Student: The target is peptide deformylase from Vespula: MRKIKRAFRRFVYQSESKPPYFHITQVGDPVLRTPTLPVNLEVIQFFQFQMVIKQMKIIMEIYDTFGLSACQIGLPWKVFMIQVTEKHLKDVGENLMKIREMEVIPLQVFINPTIRIIDHRLVSFPEVCASVRGYSAEVPRAREVEIKAFNESSEEVTVRFKGWAARIIQHEMDHLNNHRS

The starting minibinder is: MSFAFQLYKYFIKQMPYYTFDEQKLTLNELLGFFKKEYKETKEEIAAIKSGSAPGATEEDLEEAEIYAEELEVLIEEAEEELEEVKEEEKNA

In silico complex, binder last:
Amino acid sequence: MRKIKRAFRRFVYQSESKPPYFHITQVGDPVLRTPTLPVNLEVIQFFQFQMVIKQMKIIMEIYDTFGLSACQIGLPWKVFMIQVTEKHLKDVGENLMKIREMEVIPLQVFINPTIRIIDHRLVSFPEVCASVRGYSAEVPRAREVEIKAFNESSEEVTVRFKGWAARIIQHEMDHLNNHRS
Amino acid sequence: MSFAFQLYKYFIKQMPYYTFDEQKLTLNELLGFFKKEYKETKEEIAAIKSGSAPGATEEDLEEAEIYAEELEVLIEEAEEELEEVKEEEKNA
């Protein structure tokens, strides 16, 4: 009896396609509408949580994206990361980089982030999202923001971003708040 | 579904890719977390029922009771899984 119930429960769990994915989920996937859950801070140092962070870093590199939220790989958690490499910027012209205030941003992980607007002036640029393939939209964003969060080492951090990085941050915060703009 | 439940579902998916030591480490970490959350949730329920938690609603009590029941299942499942991992390791 007990062994049969265990086998049934394992079957139910294993028979479903389960996050985290090795692909980025697309619009229409229920996970993108699921309320995000804060991470219990003691879990950050758990082996499996660190493996999720590693998987997100790999996916971001494969898809060559500036940001990635955990919900985009099927986990409705308040986690995102950001990176802008020199390789990202090499194909962007100097004029566009200046106009959009683009700069290299080292990889940073934000867990349970909160955002505060520092410079409320709005700037509109086209945005694309890996979860909404083939679409772009003009989106107004604040020019400078402050993120308060924990990093993957369980340290509390406060970081300010301006320009393009501020745009990426606000885009990723929309994912955490289930806001689709 | 709770964050605790999500952690356990993720473990079940990744388990075949972990070594026996990694599986045991993960299950022990999960059990420690689930048991701590269970204890704290039972204390919250007791405080609400005794009137020692002013401002707590009937919804707060119901949510805590549901979470405690979920944690009971997670603890039982994780303990059973840990024993199975140890048995598989012995036969490997």
């Amino acid at each position: 009896m007990r062994k049969i119930k265990r086998a049934f429960r394992r079957f139910v769990y294993q028979s479903e396609s389960k996050p985290p994915y090795f692909h980025i989920t697309q619009v229409g996937d229920p996970v993108l509408r699921t309320p995000t859950l804060p991470v219990n801070l003691e879990v950050i140092q758990f082996f499996q949580f660190q493996m999720v962070i590693k998987q997100m870093k790999i996916i971001m590199e494969i898809y060559d994206t500036f940001g990635l939220s955990a919900c985009q790989i099927g986990l409705p958690w308040k986690v995102f990361m950001i990176q802008v490499t020199e390789k990202h910027l090499k194909d962007v012209g100097e004029n566009l980089m200046k106009i959009r205030e683009m700069e290299v941003i080292p990889l940073q992980v934000f867990i349970n982030p909160t955002i505060r607007i520092i410079d409320h002036r709005l700037v509109s640029f086209p945005e694309v999202c890996a979860s909404v393939r083939g679409y772009s939209a003009e989106v107004p964003r604040a020019r400078e923001v402050e993120i308060k969060a924990f990093n993957e080492s369980s340290e509390e951090v406060t970081v300010r971003f301006k320009g393009w990085a501020a745009r990426i941050i606000q885009h990723e915060m929309d994912h955490l708040n289930n806001h689709r703009s | 579904m709770s964050f605790a439940f999500q952690l356990y579902k993720y473990f079940i998916k990744q388990m075949p890719y972990y070594t026996f030591d990694e599986q045991k480490l993960t299950l022990n970490e999960l059990l420690g977390f689930f048991k701590k959350e269970y204890k704290e949730t039972k204390e919250e329920i007791a405080a609400i029922k005794s009137g020692s938690a002013p401002g707590a609603t009937e919804e707060d009590l119901e949510e805590a009771e549901i979470y405690a029941e979920e944690l009971e299942v997670l603890i039982e499942e994780a303990e059973e899984e840990l024993e199975e991992v140890k048995e598989e390791e012995k036969n490997a």

Tutor: Every structure and binding effect we discuss is inferred by computation, not observed in an experiment.

Student: What does Y18V do in the first round?

Tutor: It is predicted to boost binding and becomes the current lead. In this binder loop, valine rests against target F47, as tyrosine did. The gain may lie elsewhere: binder Y10 and K13 form hydrogen bonds to the target backbone at V52 and S15, and binder I12 meets target R10.

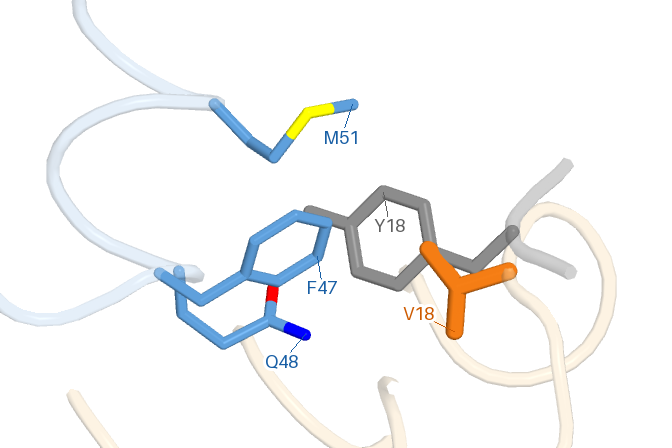
Y18V beside target F47, Q48 and M51, with the old side chain gray, the new one orange and target residues blue. Dashes in these pictures mark polar contacts in a single prediction; the text counts only contacts that most of the models share.

Student: What about E84D?

Tutor: The predicted effect is negative, so the lead stands. In the binder's third helix, E84 lay against target R6 and formed a salt bridge with it. Aspartate keeps the charge but is shorter, and in this design it apparently cannot reach. Binder Y10 also loses its hydrogen bond, although binder E37 gains one to target N40.

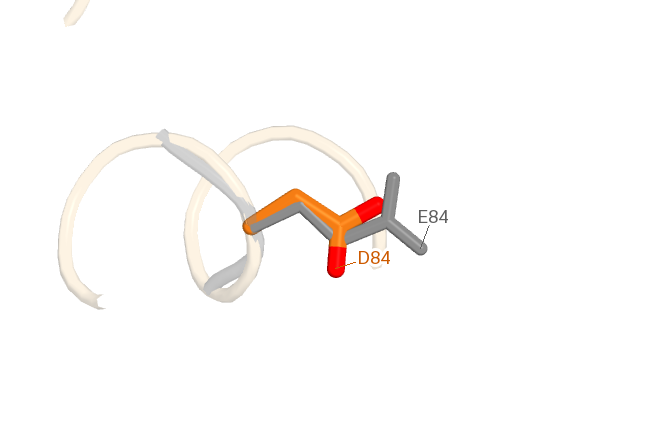
E84D, with the old binder overlaid on the new pose and no target residue near enough to draw.

Student: And F3M?

Tutor: It is predicted to diminish binding sharply, with no reliable bound arrangement emerging. F3, in the binder's first helix, sits against target V39, N40, V43 and W77. Methionine is also hydrophobic, but its long, flexible chain may fit that patch poorly.

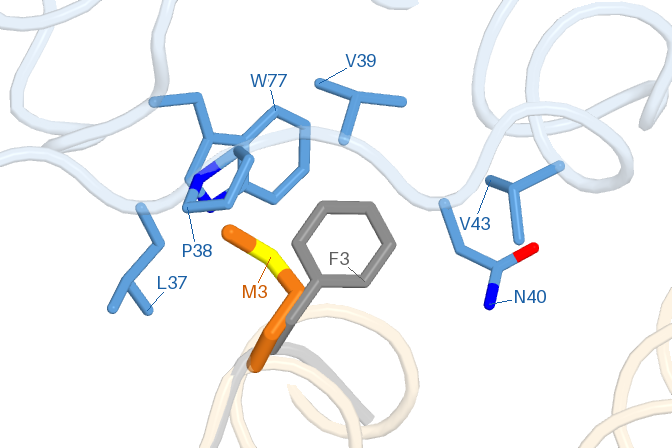
F3M overlaid on the earlier pose, near target V39, N40, V43 and W77.

Student: How does E81P fare?

Tutor: The predicted effect is strongly negative, and the binder's placement becomes uncertain. Binder E81 formed salt bridges with target R6 and R10. Proline removes the charge and lacks the backbone NH that a helix relies on, so it may also distort the third helix.

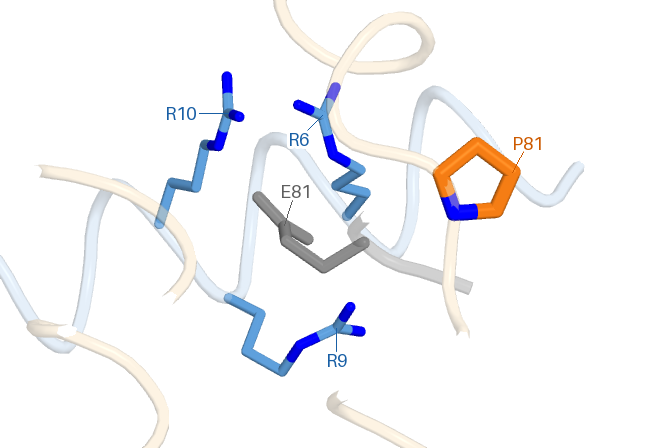
E81P overlaid on the earlier pose, near target R6, R9 and R10.

Student: What happens with E22Q/T26S/F33L/A46E?

Tutor: Together they are predicted to diminish binding greatly, leaving no dependable pose. All lie in the binder's second helix. E22 touched target F47, T26 touched Q48, and F33 covered N40, E42, V43 and F46, while A46 had no lasting contact. Losing the broad aromatic ring is a plausible cause, but the swaps cannot be judged separately.

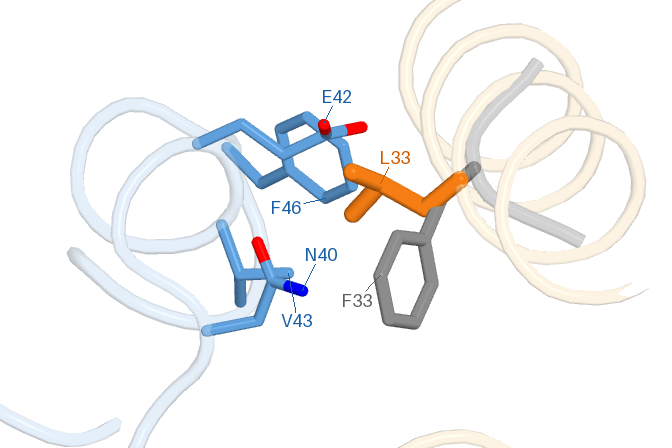
F33L overlaid on the earlier pose, near target N40, E42, V43 and F46.

Student: Next is K9Y/Q14K/E37V/E81V.

Tutor: The predicted effect is heavily negative, with no trustworthy complex. Binder K9 lay against target Y13, binder Q14 met Q48 and M51, and binder E37 only grazed N40. Valine at binder position 81 cannot make the salt bridges to target R6 and R10, which may contribute.

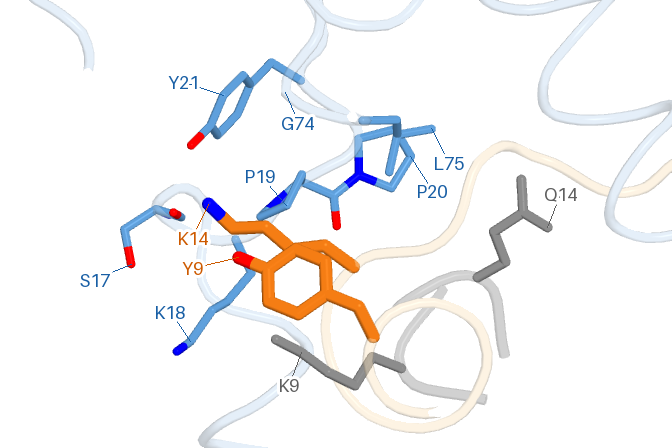
Q14K and K9Y overlaid on the earlier pose, near target K18, P19, P20 and L75.

Student: What comes of Y10H/K13S/E29Q/E84D?

Tutor: This set is predicted to boost binding and becomes the current lead. In the binder's first helix, H10 keeps tyrosine's contacts with target P20 and V52, gives up Q48 and the backbone hydrogen bond, and reaches L75 and W77. Binder S13 only brushes target P19, dropping lysine's hydrogen bonds. Binder Q29, like the glutamate, touches target F46 and hydrogen-bonds to the F47 backbone.

Binder D84 now lies against target R6 and forms salt bridges with R2 and R9. Alone, that swap lost contact, so its effect seems to depend on the surrounding design. No single swap can take the credit.

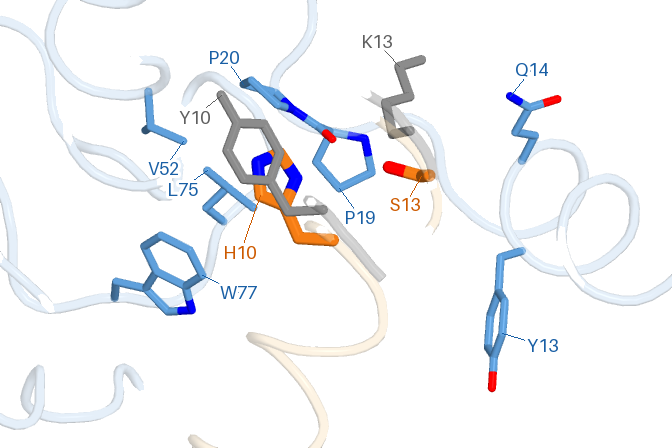
Y10H and K13S among target Y13, P19, P20, V52, L75 and W77.

Student: What does H10I/K36D do to that lead?

Tutor: It is predicted to diminish binding, so neither swap stays. Isoleucine touches the same target residues as histidine. The clearer change is in the binder's second helix, where K36 formed a salt bridge with target E42. Aspartate puts a negative charge beside that glutamate, and repulsion probably outweighs new contacts with target M51 and W77.

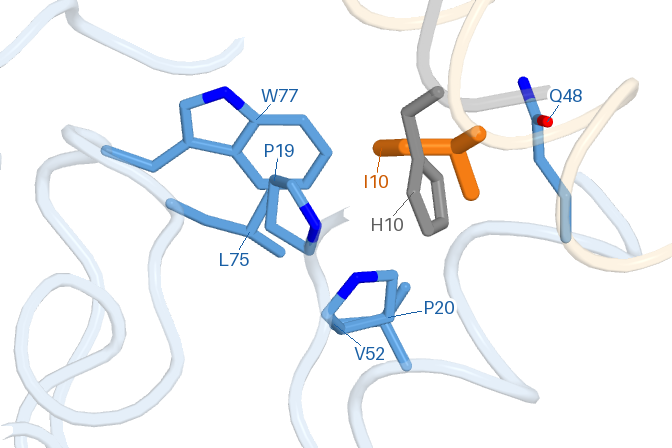
H10I beside target P20, V52, L75 and W77.

Student: And Y8M?

Tutor: Predicted binding is essentially unchanged, and the lead stays. Tyrosine in the binder's first helix only skimmed target Y13, whereas methionine settles against it. Binder I12 and E77 also gain contacts, but the extra packing brings no clear benefit.

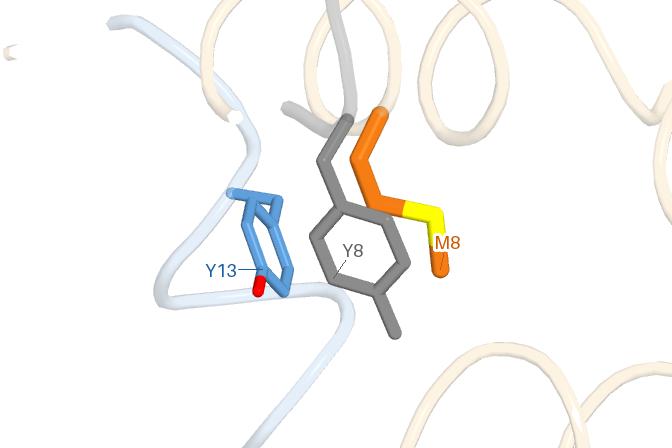
Y8M beside target Y13.

Student: How about L7V/M15Q/E80D/D84G?

Tutor: Here the predicted effect is severely negative, and no convincing pose forms. Binder L7 lay against target V43 and W77, which a shorter valine may struggle to reach. Binder M15 hardly met target R10. In the third helix, E80D shortens the acid paired with target K5, and D84G removes the one paired with R2 and R9. Several of these changes could matter.

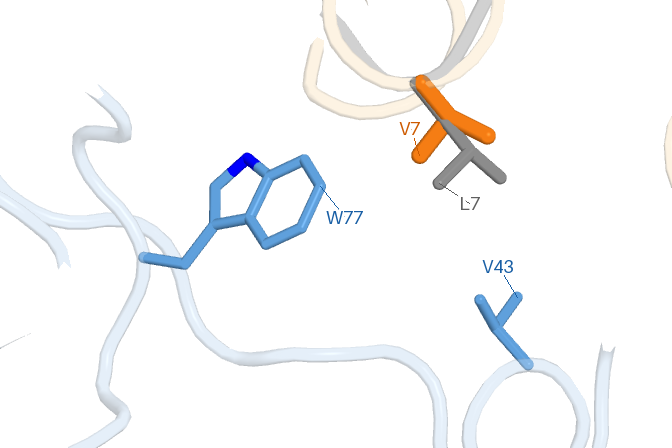
L7V overlaid on the earlier pose, near target V43 and W77.

Student: What of K9L/F33L/E81K/D84E?

Tutor: They are predicted to diminish binding substantially. The binder shifts, and its residue 9 moves from target Y13 to target F11 and V12. Binder L33 retains only target F46 from the patch that phenylalanine covered. Binder K81 and E84 make no stable contact, so the salt bridges from these positions to target R2 and R9 vanish. Lysine is probably unwelcome among those arginines.

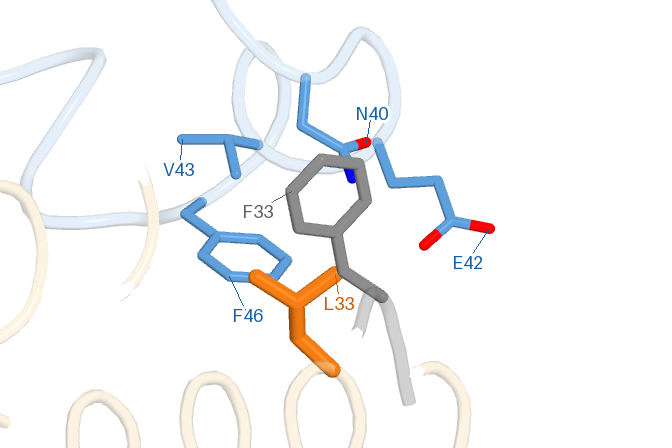
F33L with target N40, E42, V43 and F46.

Student: What is the result for K9R/E80K?

Tutor: A negative predicted effect, so the lead holds. The pose moves, and binder residues 9 and 12 both leave target Y13. Binder E80 had a salt bridge with target K5, while K80 finds no steady partner. Reversing a charge that faces a basic helix is a likely cause, though the arginine may contribute.

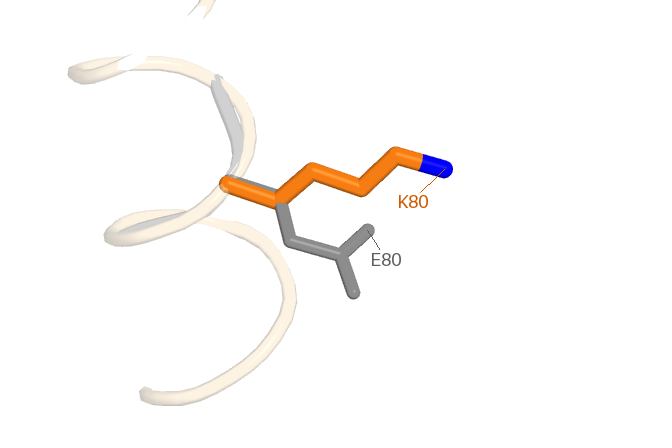
E80K, with the old binder overlaid on the new pose and no target residue near enough to draw.

Student: And K9L/P16W?

Tutor: The predicted effect is about neutral, and the pair is not kept. In the binder's first helix, L9 loses lysine's contact with target Y13. W16 takes up packing on that tyrosine, where proline merely grazed target Q14. One change may offset the other.

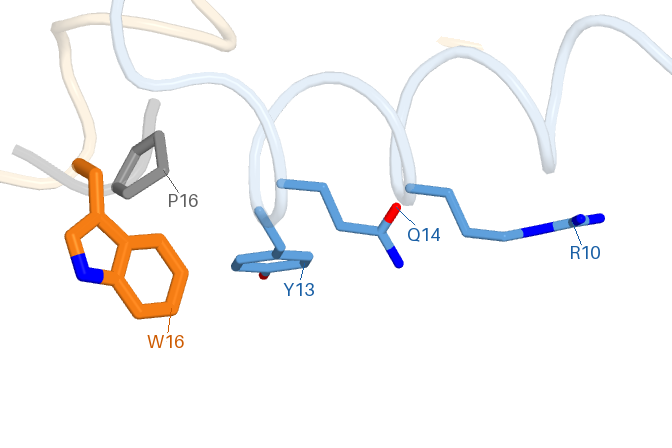
P16W near target R10, Y13 and Q14.

Student: What does Q14S/F33S give?

Tutor: It is predicted to diminish binding steeply, with no credible placement. Binder Q14 only brushed target P19 and P20 in this lead, so suspicion falls on F33S. A small, polar serine cannot cover target V43 and F46 as phenylalanine does. Still, F33 has not been changed alone.

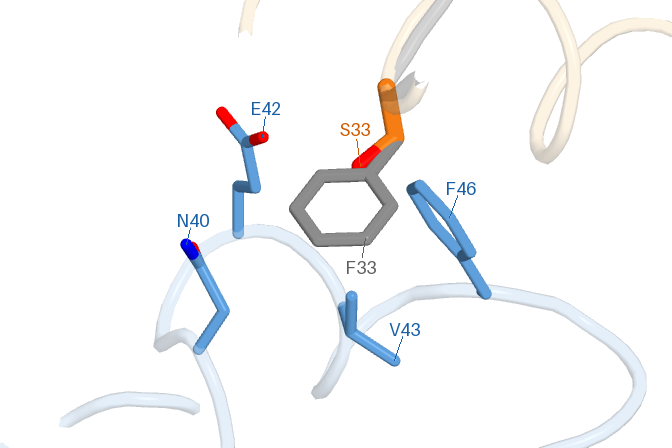
F33S overlaid on the earlier pose, near target N40, E42, V43 and F46.

Student: How does T26A/Q29E turn out?

Tutor: The predicted effect is strongly negative. In the binder's second helix, alanine loses threonine's contact with target Q48. Binder E29 keeps the F46 contact and the hydrogen bond to the target F47 backbone, and adds packing on F47. Earlier leads also carried E29, and these small contact changes do not explain so large a drop.

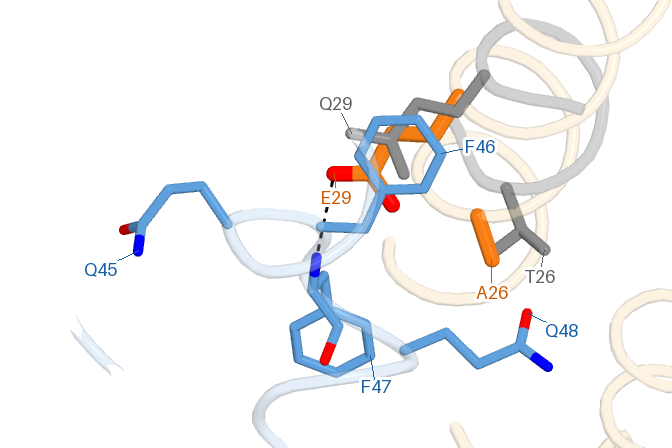
Q29E and T26A near target Q45, F46, F47 and Q48.

Student: What about F11A/V18Y?

Tutor: This pair is predicted to boost binding and becomes the current lead. Binder F11 only skimmed target Q48, as alanine does, so that ring was adding little contact. Binder V18 had only light contact with target F47 by now, and the restored tyrosine lies against it. Binder Q6 gains a hydrogen bond to target W77, while binder T26 leaves Q48. Since the opposite swap at 18 helped earlier, the preferred size there seems to depend on context.

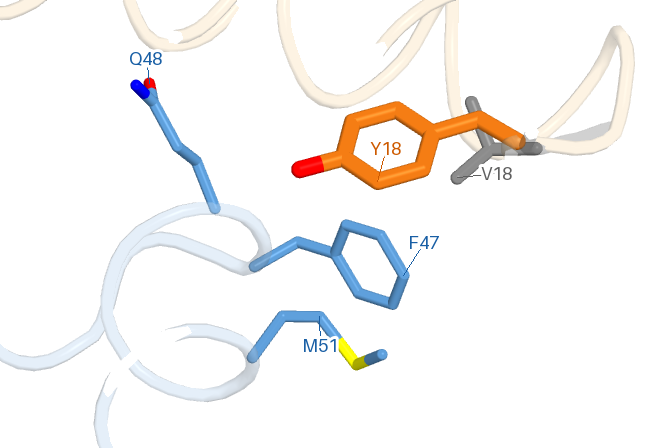
V18Y beside target F47, Q48 and M51.

Student: And F3V/S13D/L30S/E83Q?

Tutor: Predicted binding hardly changes, so the lead remains. Binder V3 keeps target V39 and W77, loses N40 and V43, and picks up L37. Binder residues 13, 30 and 83 have at most faint contact before and after. Gains elsewhere, including binder L7 against target F49, may compensate. Position 3 therefore need not be aromatic in this setting, although methionine fared poorly earlier.

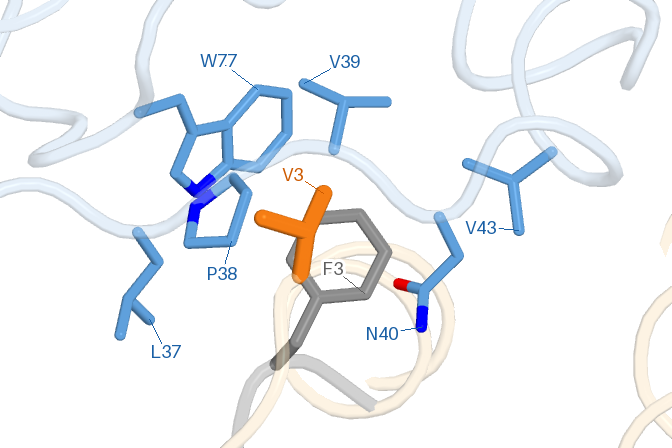
F3V near target L37, V39, N40, V43 and W77.

Student: What happens with S2D/S13G/E22S/L25F?

Tutor: The set is predicted to diminish binding drastically, and the model finds no reliable pose. Binder S2 and S13 had only glancing contacts, but binder E22 and L25 both rested on target F47. Shrinking one and enlarging the other may spoil that fit, and glycine could loosen the first helix.

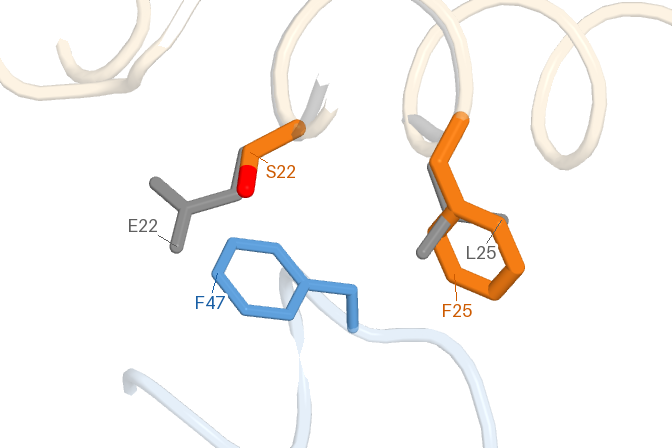
L25F and E22S overlaid on the earlier pose, near target F47.

Student: Which design comes out best overall?

Tutor: The lead made by F11A/V18Y. Relative to the start it carries Y10H/F11A/K13S/E29Q/E84D, with tyrosine back at 18. Its predicted binding is far better, and its interface is modelled with confidence.

Its sequence is: MSFAFQLYKHAISQMPYYTFDEQKLTLNQLLGFFKKEYKETKEEIAAIKSGSAPGATEEDLEEAEIYAEELEVLIEEAEEELEDVKEEEKNA

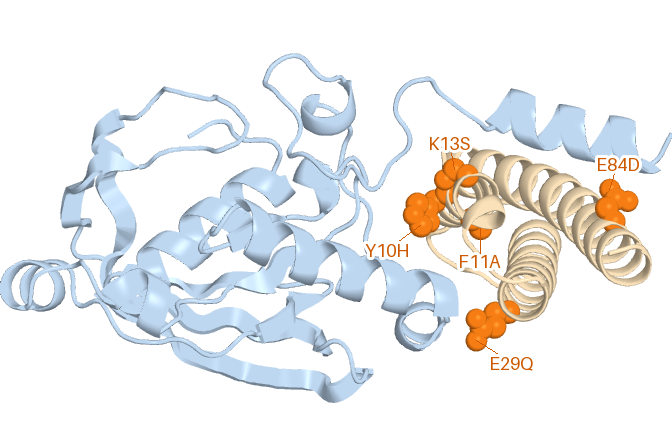
The final complex, with the target pale blue, the binder pale orange and side chains that differ from the start as orange spheres.

Student: So what does this target want from a binder?

Tutor: The predictions favor hydrophobic packing together with matched charges. Binder F3 and L7 cover the patch around target V43 and W77, and F33 spans N40, E42, V43 and F46. Binder Y18, E22 and L25 surround target F47, while Q29 hydrogen-bonds to its backbone. Histidine at binder position 10 fits against target P20, Q48 and L75, and positions 11 and 13 can be small.

The target's basic helix, with R2, K5, R6 and R9, favors acids at binder positions 80, 81 and 84, supported by E88. Target E42 favors a positive partner such as binder K36.

The predictions argue against reversing those charges, putting proline at 81 or methionine at 3, and shrinking F33. Much of this evidence comes from grouped swaps, so it supports the overall pattern more firmly than any one residue choice.